# A nanobody against Burkholderia MotB, change by change

We begin with a nanobody that lays its CDR3 loop along an exposed strand of its target, the flagellar motor protein MotB from Burkholderia. Every structure and outcome we discuss is computed rather than measured.

Here is the target sequence: MMATIGRTIAASVPGAYVQVVGYTDNVPAGAISRGNNQALSEARAREVARIFAAAGVPMQNISATGQGDADPLADNGTAPGRSRNRRVEVTVSN

And here is the starting design: QVQLVESGGGLVQAGGSLRLSCAVSGRTGIPLGLGWFRQAPGKEREFVAGINLLVGSTYVADSAKGRFTISRDNAKNSVYLQMDSLKPEDTALYYCAASNKIILYDDGPEIPVTYWGQGTQVTVSS

Co-folded model of the target and the binder:
Amino acid sequence: MMATIGRTIAASVPGAYVQVVGYTDNVPAGAISRGNNQALSEARAREVARIFAAAGVPMQNISATGQGDADPLADNGTAPGRSRNRRVEVTVSN
Amino acid sequence: QVQLVESGGGLVQAGGSLRLSCAVSGRTGIPLGLGWFRQAPGKEREFVAGINLLVGSTYVADSAKGRFTISRDNAKNSVYLQMDSLKPEDTALYYCAASNKIILYDDGPEIPVTYWGQGTQVTVSS
């Protein structure tokens, strides 16, 4: 799936800049919440960027960053909401 | 910026046809998705039809399936909504919409609207 998206961007929008931003849900307090959400979000973004680069998007045109548990799209208090927050956002521009 | 300018709205009798046009301009000029939404008085804005530019597929809402057709003219950088067999229920403000964003979830991608036009009124009289 991600490789197909990367090939399509490279073919359909040549020379475009691709911004890849990773996100996490929040981790419940007092659990095994010692995880570093910033690092996890960065790793997600880098993995997507790596796949896009392998699919033909020039590396110099890809920005990959993580935002940890910032900017939730849905309620972190529910499992469906947390699933919507665990995401990677890709913005394509020229 | 991306600019979306709709045209082609108007007053038409039930059973008639209209063709909406949306001119796409701006520095990006490279949307990942293009489509049409509509909003009737007192109702929520709803999806009508769209083109996924990444795979080239089109999608039409059930309420408009078989009656509305979305198409694109790359040379004119425009998207069209052909509206046939119009009903009074189709009366609404029709918005052109575009996206330059993809959201990747574990269960699949989503293409949210990132740009809206100003809208063009379609009124279908009985």

Numbering is sequential along each chain, with no antibody scheme. In CDR3, the binder's Asn100, Ile102 and Leu104 pair their backbones with the target's Val92, Val90 and Val88. The binder's Lys101 and Glu110 form salt bridges with the target's Glu89 and Arg84. CDR1 lies by the target's C-terminus, and CDR2 touches its first helix.

We compare each design with the best so far, the template. Changes carry forward only when predicted binding improves.

## I103L/Y105R/G108N

When introduced into this binder, I103L/Y105R/G108N is predicted to impair binding. The binder's Leu103 keeps the target's Glu89 but loses Arg87, and its Asn100 gives up a hydrogen bond. Its new Arg105 lies against the target's Arg84 and Arg87, as tyrosine did, so like charges may be repelling each other.

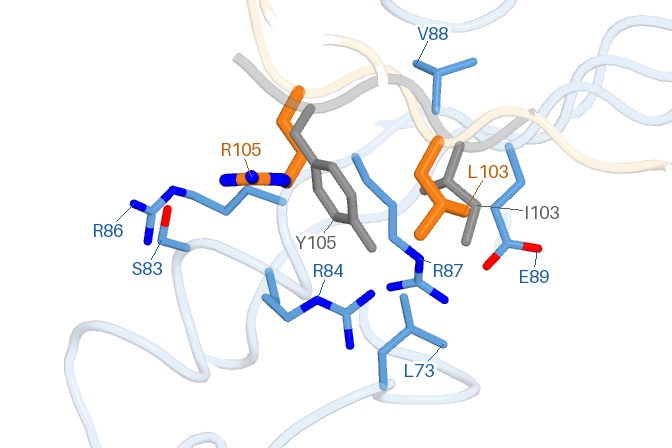
Y105R and I103L near the target's Arg84, Arg87 and Glu89, with old side chains gray, new ones orange and target residues blue. Here and below, any dashes link polar atoms that lie close in one sampled model; the text follows the consensus of the predictions, so the two can differ.

## L104Y/D106S/G108L

Were the binder to take on L104Y/D106S/G108L, we would expect a large loss of binding. The model cannot place the binder reliably. Positions 106 and 108 had little or no contact, but Leu104 sat among the target's Met2, Val48, Val88 and Val90. Tyrosine may be too large for that hydrophobic pocket.

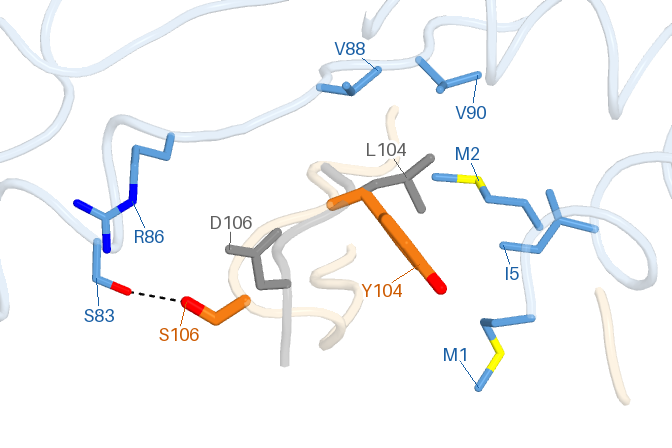
L104Y and D106S with the target's Met2, Arg86, Val88 and Val90.

## T28Q/I102V/G108H

Once T28Q/I102V/G108H is introduced, the binder is predicted to be neither tighter nor weaker. Its shorter Val102 rests against the target's Val90 instead of Ile5 and keeps the backbone hydrogen bond. The other new side chains only graze the target.

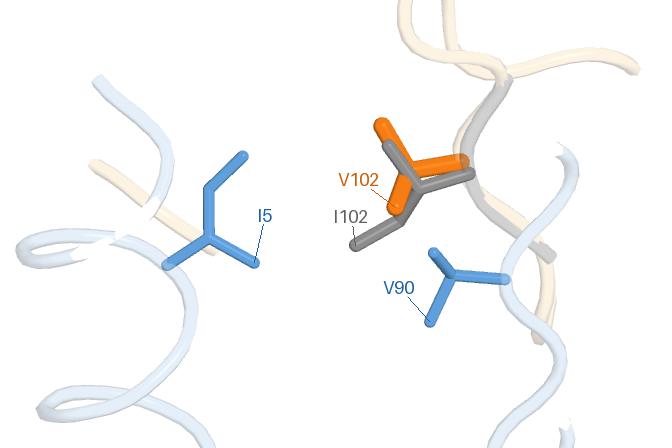
I102V beside the target's Ile5 and Val90.

## G33A/K101G/Y105F

With G33A/K101G/Y105F in place, the binder roughly matches the template in predicted binding. Glycine at 101 gives up the salt bridge to the target's Glu89, while phenylalanine at 105 keeps the target's Arg84 and Arg87 and adds Leu73. Either the bridge is worth little, or that gain offsets it.

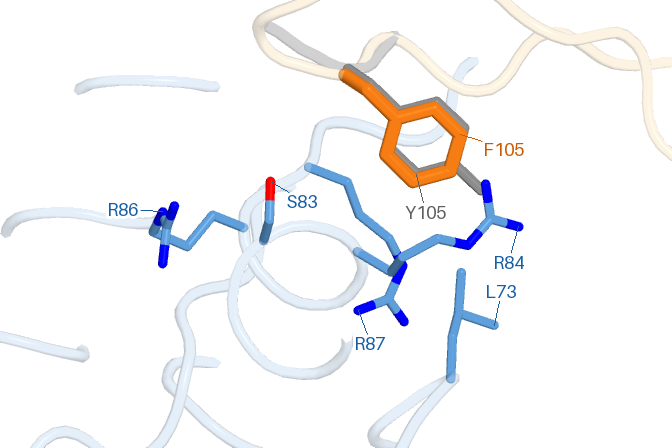
Y105F with the target's Leu73, Arg84 and Arg87.

## R27N/I30Y/N100A

In the R27N/I30Y/N100A variant, predicted recognition of the target is intact. The binder loses its hydrogen bonds from position 27 to the target's Asn94 and from position 100 to the target's Val92. But its Tyr30 now pairs with the Val92 backbone, so CDR1 appears to take over from CDR3 here.

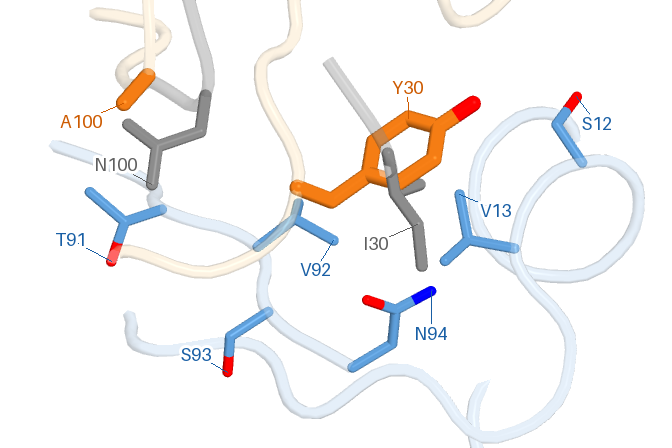
I30Y and N100A near the target's Val13, Val92 and Asn94.

## G29L/N100T/Y105I

The binder with G29L/N100T/Y105I is a stronger predicted hit and becomes the template. Again position 100 releases the target's Val92, and the binder's Thr28 and Ile30 gain backbone hydrogen bonds to the target's Asn94 and Val92. Leu29 only brushes the target, and Ile105 keeps just the target's Arg87. The gain may come from closer backbone pairing by CDR1, though we cannot credit any single change.

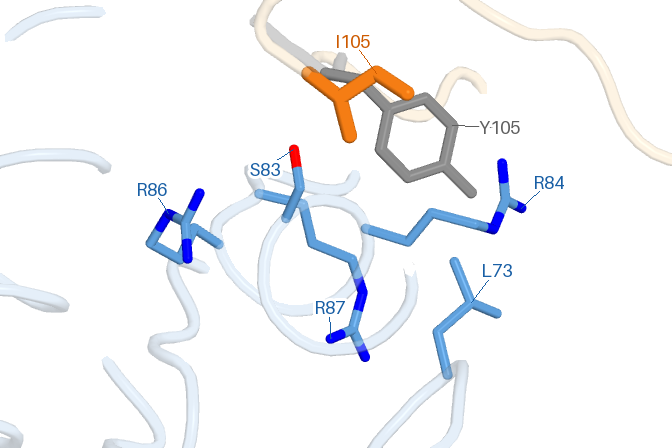
Y105I near the target's Arg84 and Arg87.

## L54H/K101H/L104Y

Introducing L54H/K101H/L104Y is predicted to impair binding severely. No reliable arrangement of the complex emerges. The binder's Leu54 touched the target's Thr8 and its Lys101 bridged to Glu89, so either loss could contribute. Still, both designs with Tyr104 end this way, which strengthens our suspicion that its pocket cannot take the ring.

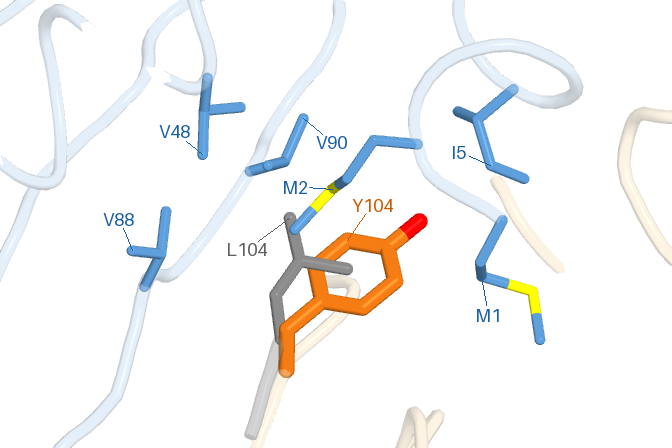
L104Y with the target's Met2, Val48, Val88 and Val90.

## I30H/L32F/I103L

Were the binder to take on I30H/L32F/I103L, we would expect essentially no change in binding. Its His30 touches less of the target's tail but keeps the backbone bond to Val92, and its larger Phe32 reaches the target's Ile9. Leucine at 103 trades the target's Arg87 for Glu89. Since it appears tolerated here, Arg105 becomes the likelier cause of our first design's loss.

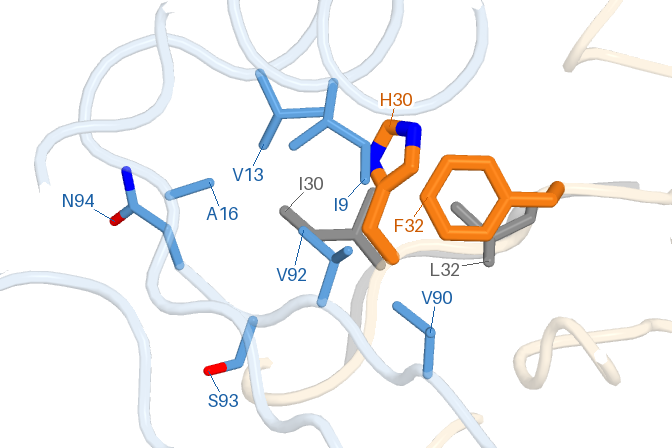
I30H and L32F near the target's Ile9, Val13 and Val92.

## V55L/I102L/V113F

Once V55L/I102L/V113F is introduced, the binder is predicted to be tighter, and this becomes the template. The binder's Val55 only skimmed the target's Thr8, whereas the longer leucine settles against Met1, Thr4 and Ile5 at the start of the target's chain. That added hydrophobic contact is a plausible source of the gain. Leu102 keeps isoleucine's contacts, and Phe113 stays clear of the target.

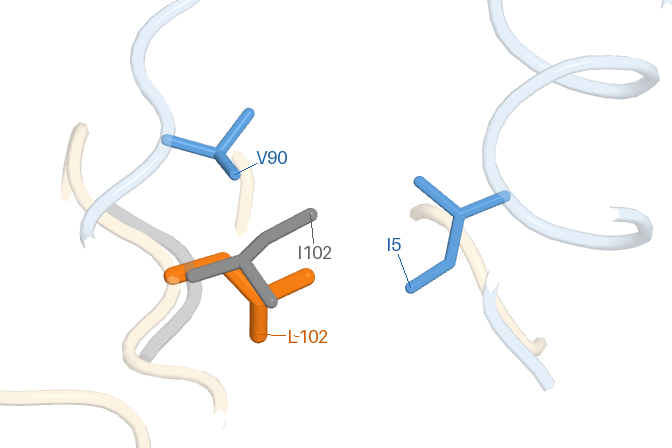
I102L beside the target's Ile5 and Val90.

## L34A/S99A/I111L

With L34A/S99A/I111L in place, the binder is predicted to outperform the template, and it takes over that role. None of these residues has a lasting contact with the target, before or after, so contacts do not explain the result. An effect on the shape of the loops is possible.

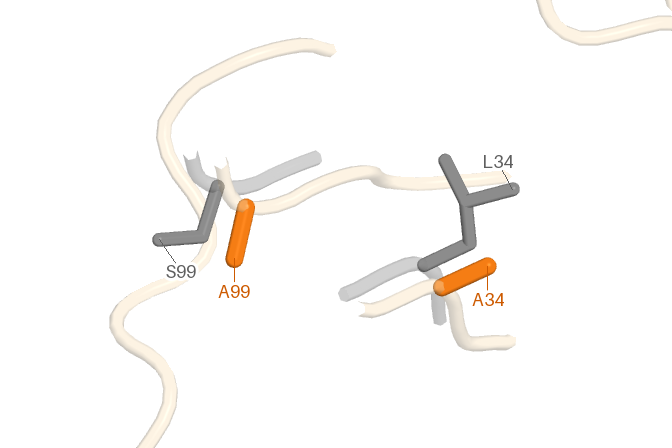
L34A and S99A, with no target residue close enough to be drawn.

## I30F/I103S/I105W

In the I30F/I103S/I105W variant, predicted recognition is poorer. The binder's Ile103 lay against the target's Leu73 and Arg87, and the small, polar serine hardly reaches them, which may be the cost. Phe30 keeps its backbone bond but loses the target's Ser93 and Asn94. Trp105 adds the target's Ser83, but that added contact does not rescue the design.

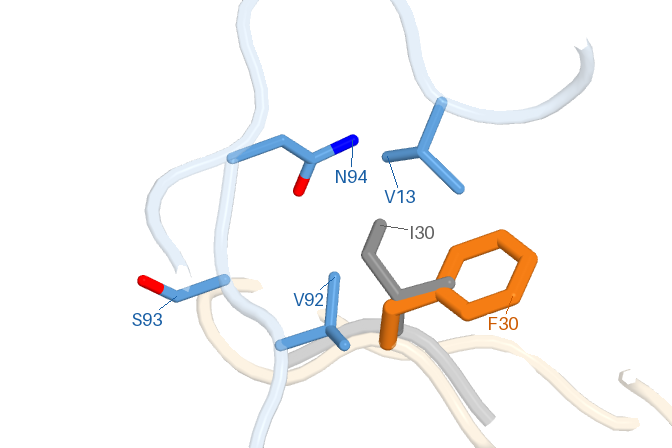
I30F with the target's Val13, Val92, Ser93 and Asn94.

## I30V/K101I/P109V

The binder with I30V/K101I/P109V is a predicted hit comparable to the template. Its Val30 keeps the backbone bond, while Val109 loses proline's contact with the target's Met1. Ile101 still lies against the target's Glu89 and Thr91, without a salt bridge. Once more, charge at this position looks optional.

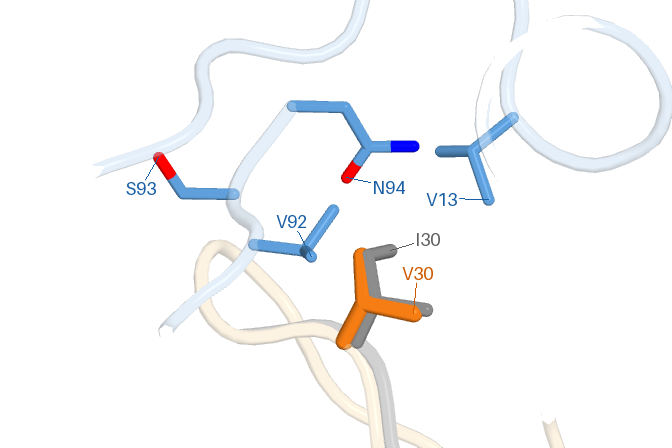
I30V with the target's Val13, Val92, Ser93 and Asn94.

## K101R/D106E/E110G

When introduced, K101R/D106E/E110G has no clear effect on predicted binding. Arginine at 101 preserves the bridge to the target's Glu89, and glutamate at 106 only brushes the target's Ser83. Glycine at 110 removes the bridge to the target's Arg84. Surface ion pairs often add little, because water solvates the separated charges well.

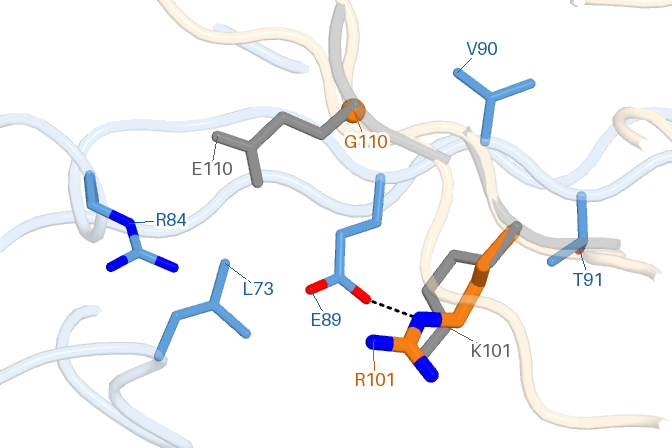
K101R and E110G with the target's Arg84, Glu89 and Thr91.

## L32F/L55Y/L102F

Were the binder to take on L32F/L55Y/L102F, the predicted result would be a large loss of binding. Its Tyr55 keeps only the target's Thr4, losing Met1 and Ile5. Phe102 retains leucine's contacts, and Phe32 adds the target's Val90. Phe32 was tolerated earlier, so we suspect the other two rings, or crowding among all three between the target's helix and strand.

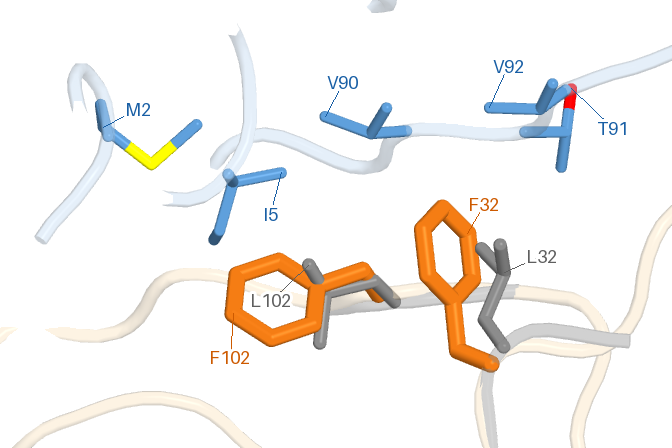
L102F and L32F near the target's Ile5, Val90 and Val92.

## L55D/K101R/L104T

Once L55D/K101R/L104T is introduced, the binder is predicted to be weaker. Its Asp55 loses all of leucine's contacts. Thr104 keeps the target's Met2 and adds a hydrogen bond to the Val88 backbone, but no longer nestles against that valine. Arg101 was tolerated before, so the likely cost is putting polar side chains against hydrophobic surfaces.

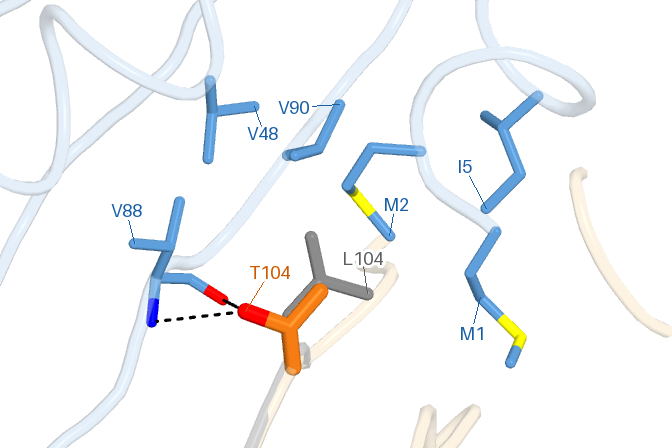
L104T with the target's Met2, Val48, Val88 and Val90.

## L29I/I103F/L104I

With L29I/I103F/L104I in place, the binder is expected to roughly match the template. Its Ile29 gains the target's Thr91, and its Phe103 keeps Leu73 while trading Arg87 for Glu89. Ile104 touches the target's Val88 less but retains Met2 and the backbone bond, so the pocket seems to accept another hydrophobic residue of leucine's size.

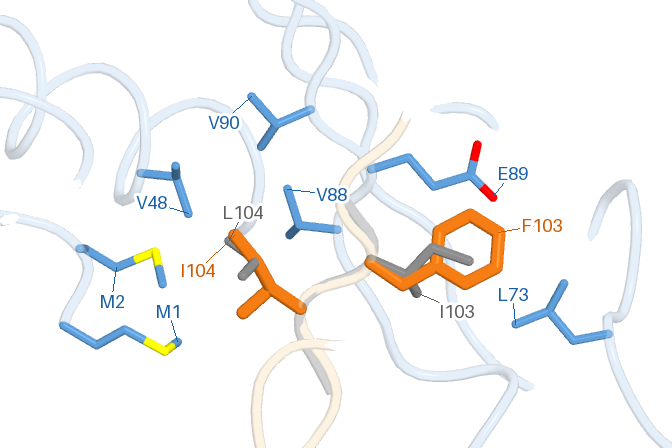
L104I and I103F near the target's Met2, Leu73, Val88 and Glu89.

## L29K/L102Y/L104I

In the L29K/L102Y/L104I variant, predicted recognition is poorer. The binder's Lys29 remains peripheral, and Ile104 keeps leucine's contacts. Tyr102 touches the target's Ile5 and Val90, while the binder loses its Leu54 backbone bond to Thr8 and its Ile105 contact with Arg87. Both designs with a ring at 102 fare worse, suggesting limited room there.

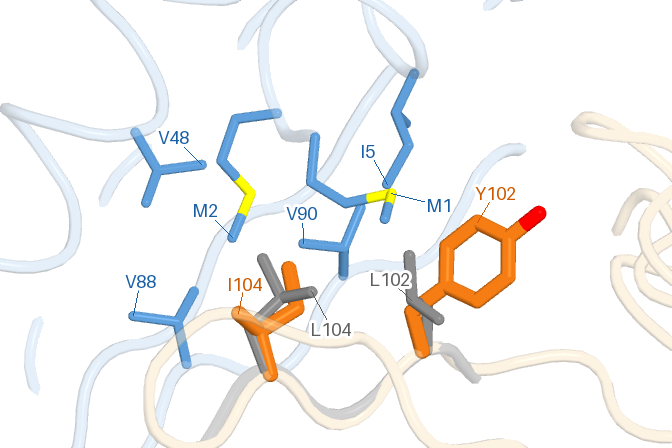
L104I and L102Y near the target's Met2, Ile5, Val88 and Val90.

## I30L/L55R/L104I

The binder with I30L/L55R/L104I is a predicted hit on a par with the template. Its Leu30 and Ile104 keep their backbone bonds, while Arg55 only skims the target's Thr4 and Thr8. New contacts from the binder's Leu29 to Thr91 and Leu102 to Val90 may compensate. Either way, leucine's contacts at 55 are not indispensable.

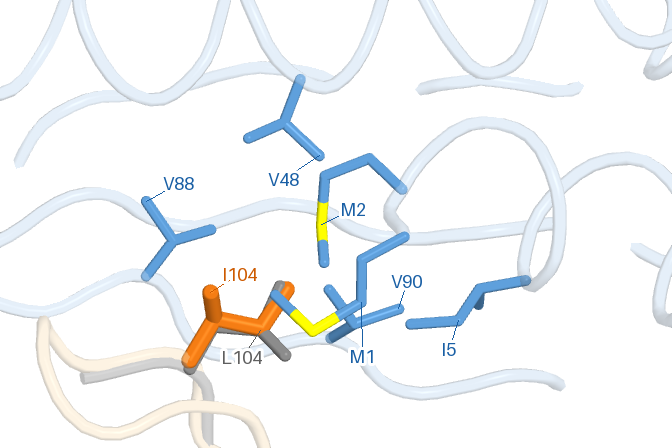
L104I with the target's Met2, Val88 and Val90.

## The final design and what MotB wants

Our best design combines G29L/N100T/Y105I, V55L/I102L/V113F and L34A/S99A/I111L. It has a confidently modelled interface and is predicted to bind far better than the start.

Here is its sequence: QVQLVESGGGLVQAGGSLRLSCAVSGRTLIPLGAGWFRQAPGKEREFVAGINLLLGSTYVADSAKGRFTISRDNAKNSVYLQMDSLKPEDTALYYCAAATKLILIDDGPELPFTYWGQGTQVTVSS

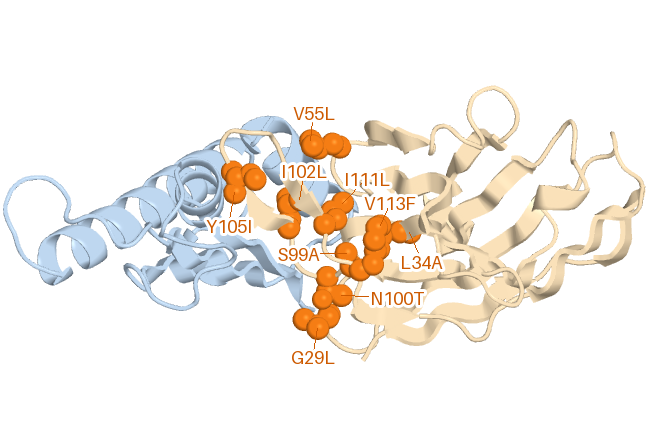
The whole final complex, with the target pale blue, the binder pale orange and the side chains that differ from the start as orange spheres.

Above all, the predictions favor backbone pairing along the target's last strand and tail. The binder's positions 104, 102, 30 and 28 meet the target's Val88, Val90, Val92 and Asn94.

They also favor medium-sized aliphatic side chains at the center. Leucine suits binder position 104, by the target's Met2 and Val88, with isoleucine tolerated. Leucine also suits 102, against the target's Ile5, and 55, on the first helix. Position 103 seems to need a sizeable hydrophobic residue near the target's Leu73, and isoleucine serves at 105, by the target's Arg84 and Arg87. Position 30 accepts varied side chains, and each salt bridge, at 101 or 110, appears dispensable.

The predictions argue against tyrosine at 104 most strongly, then against rings at 102. More tentatively, they disfavor tyrosine or aspartate at 55, serine at 103, threonine at 104, and arginine or tryptophan at 105. Because changes always came in groups, each of these preferences remains an inference.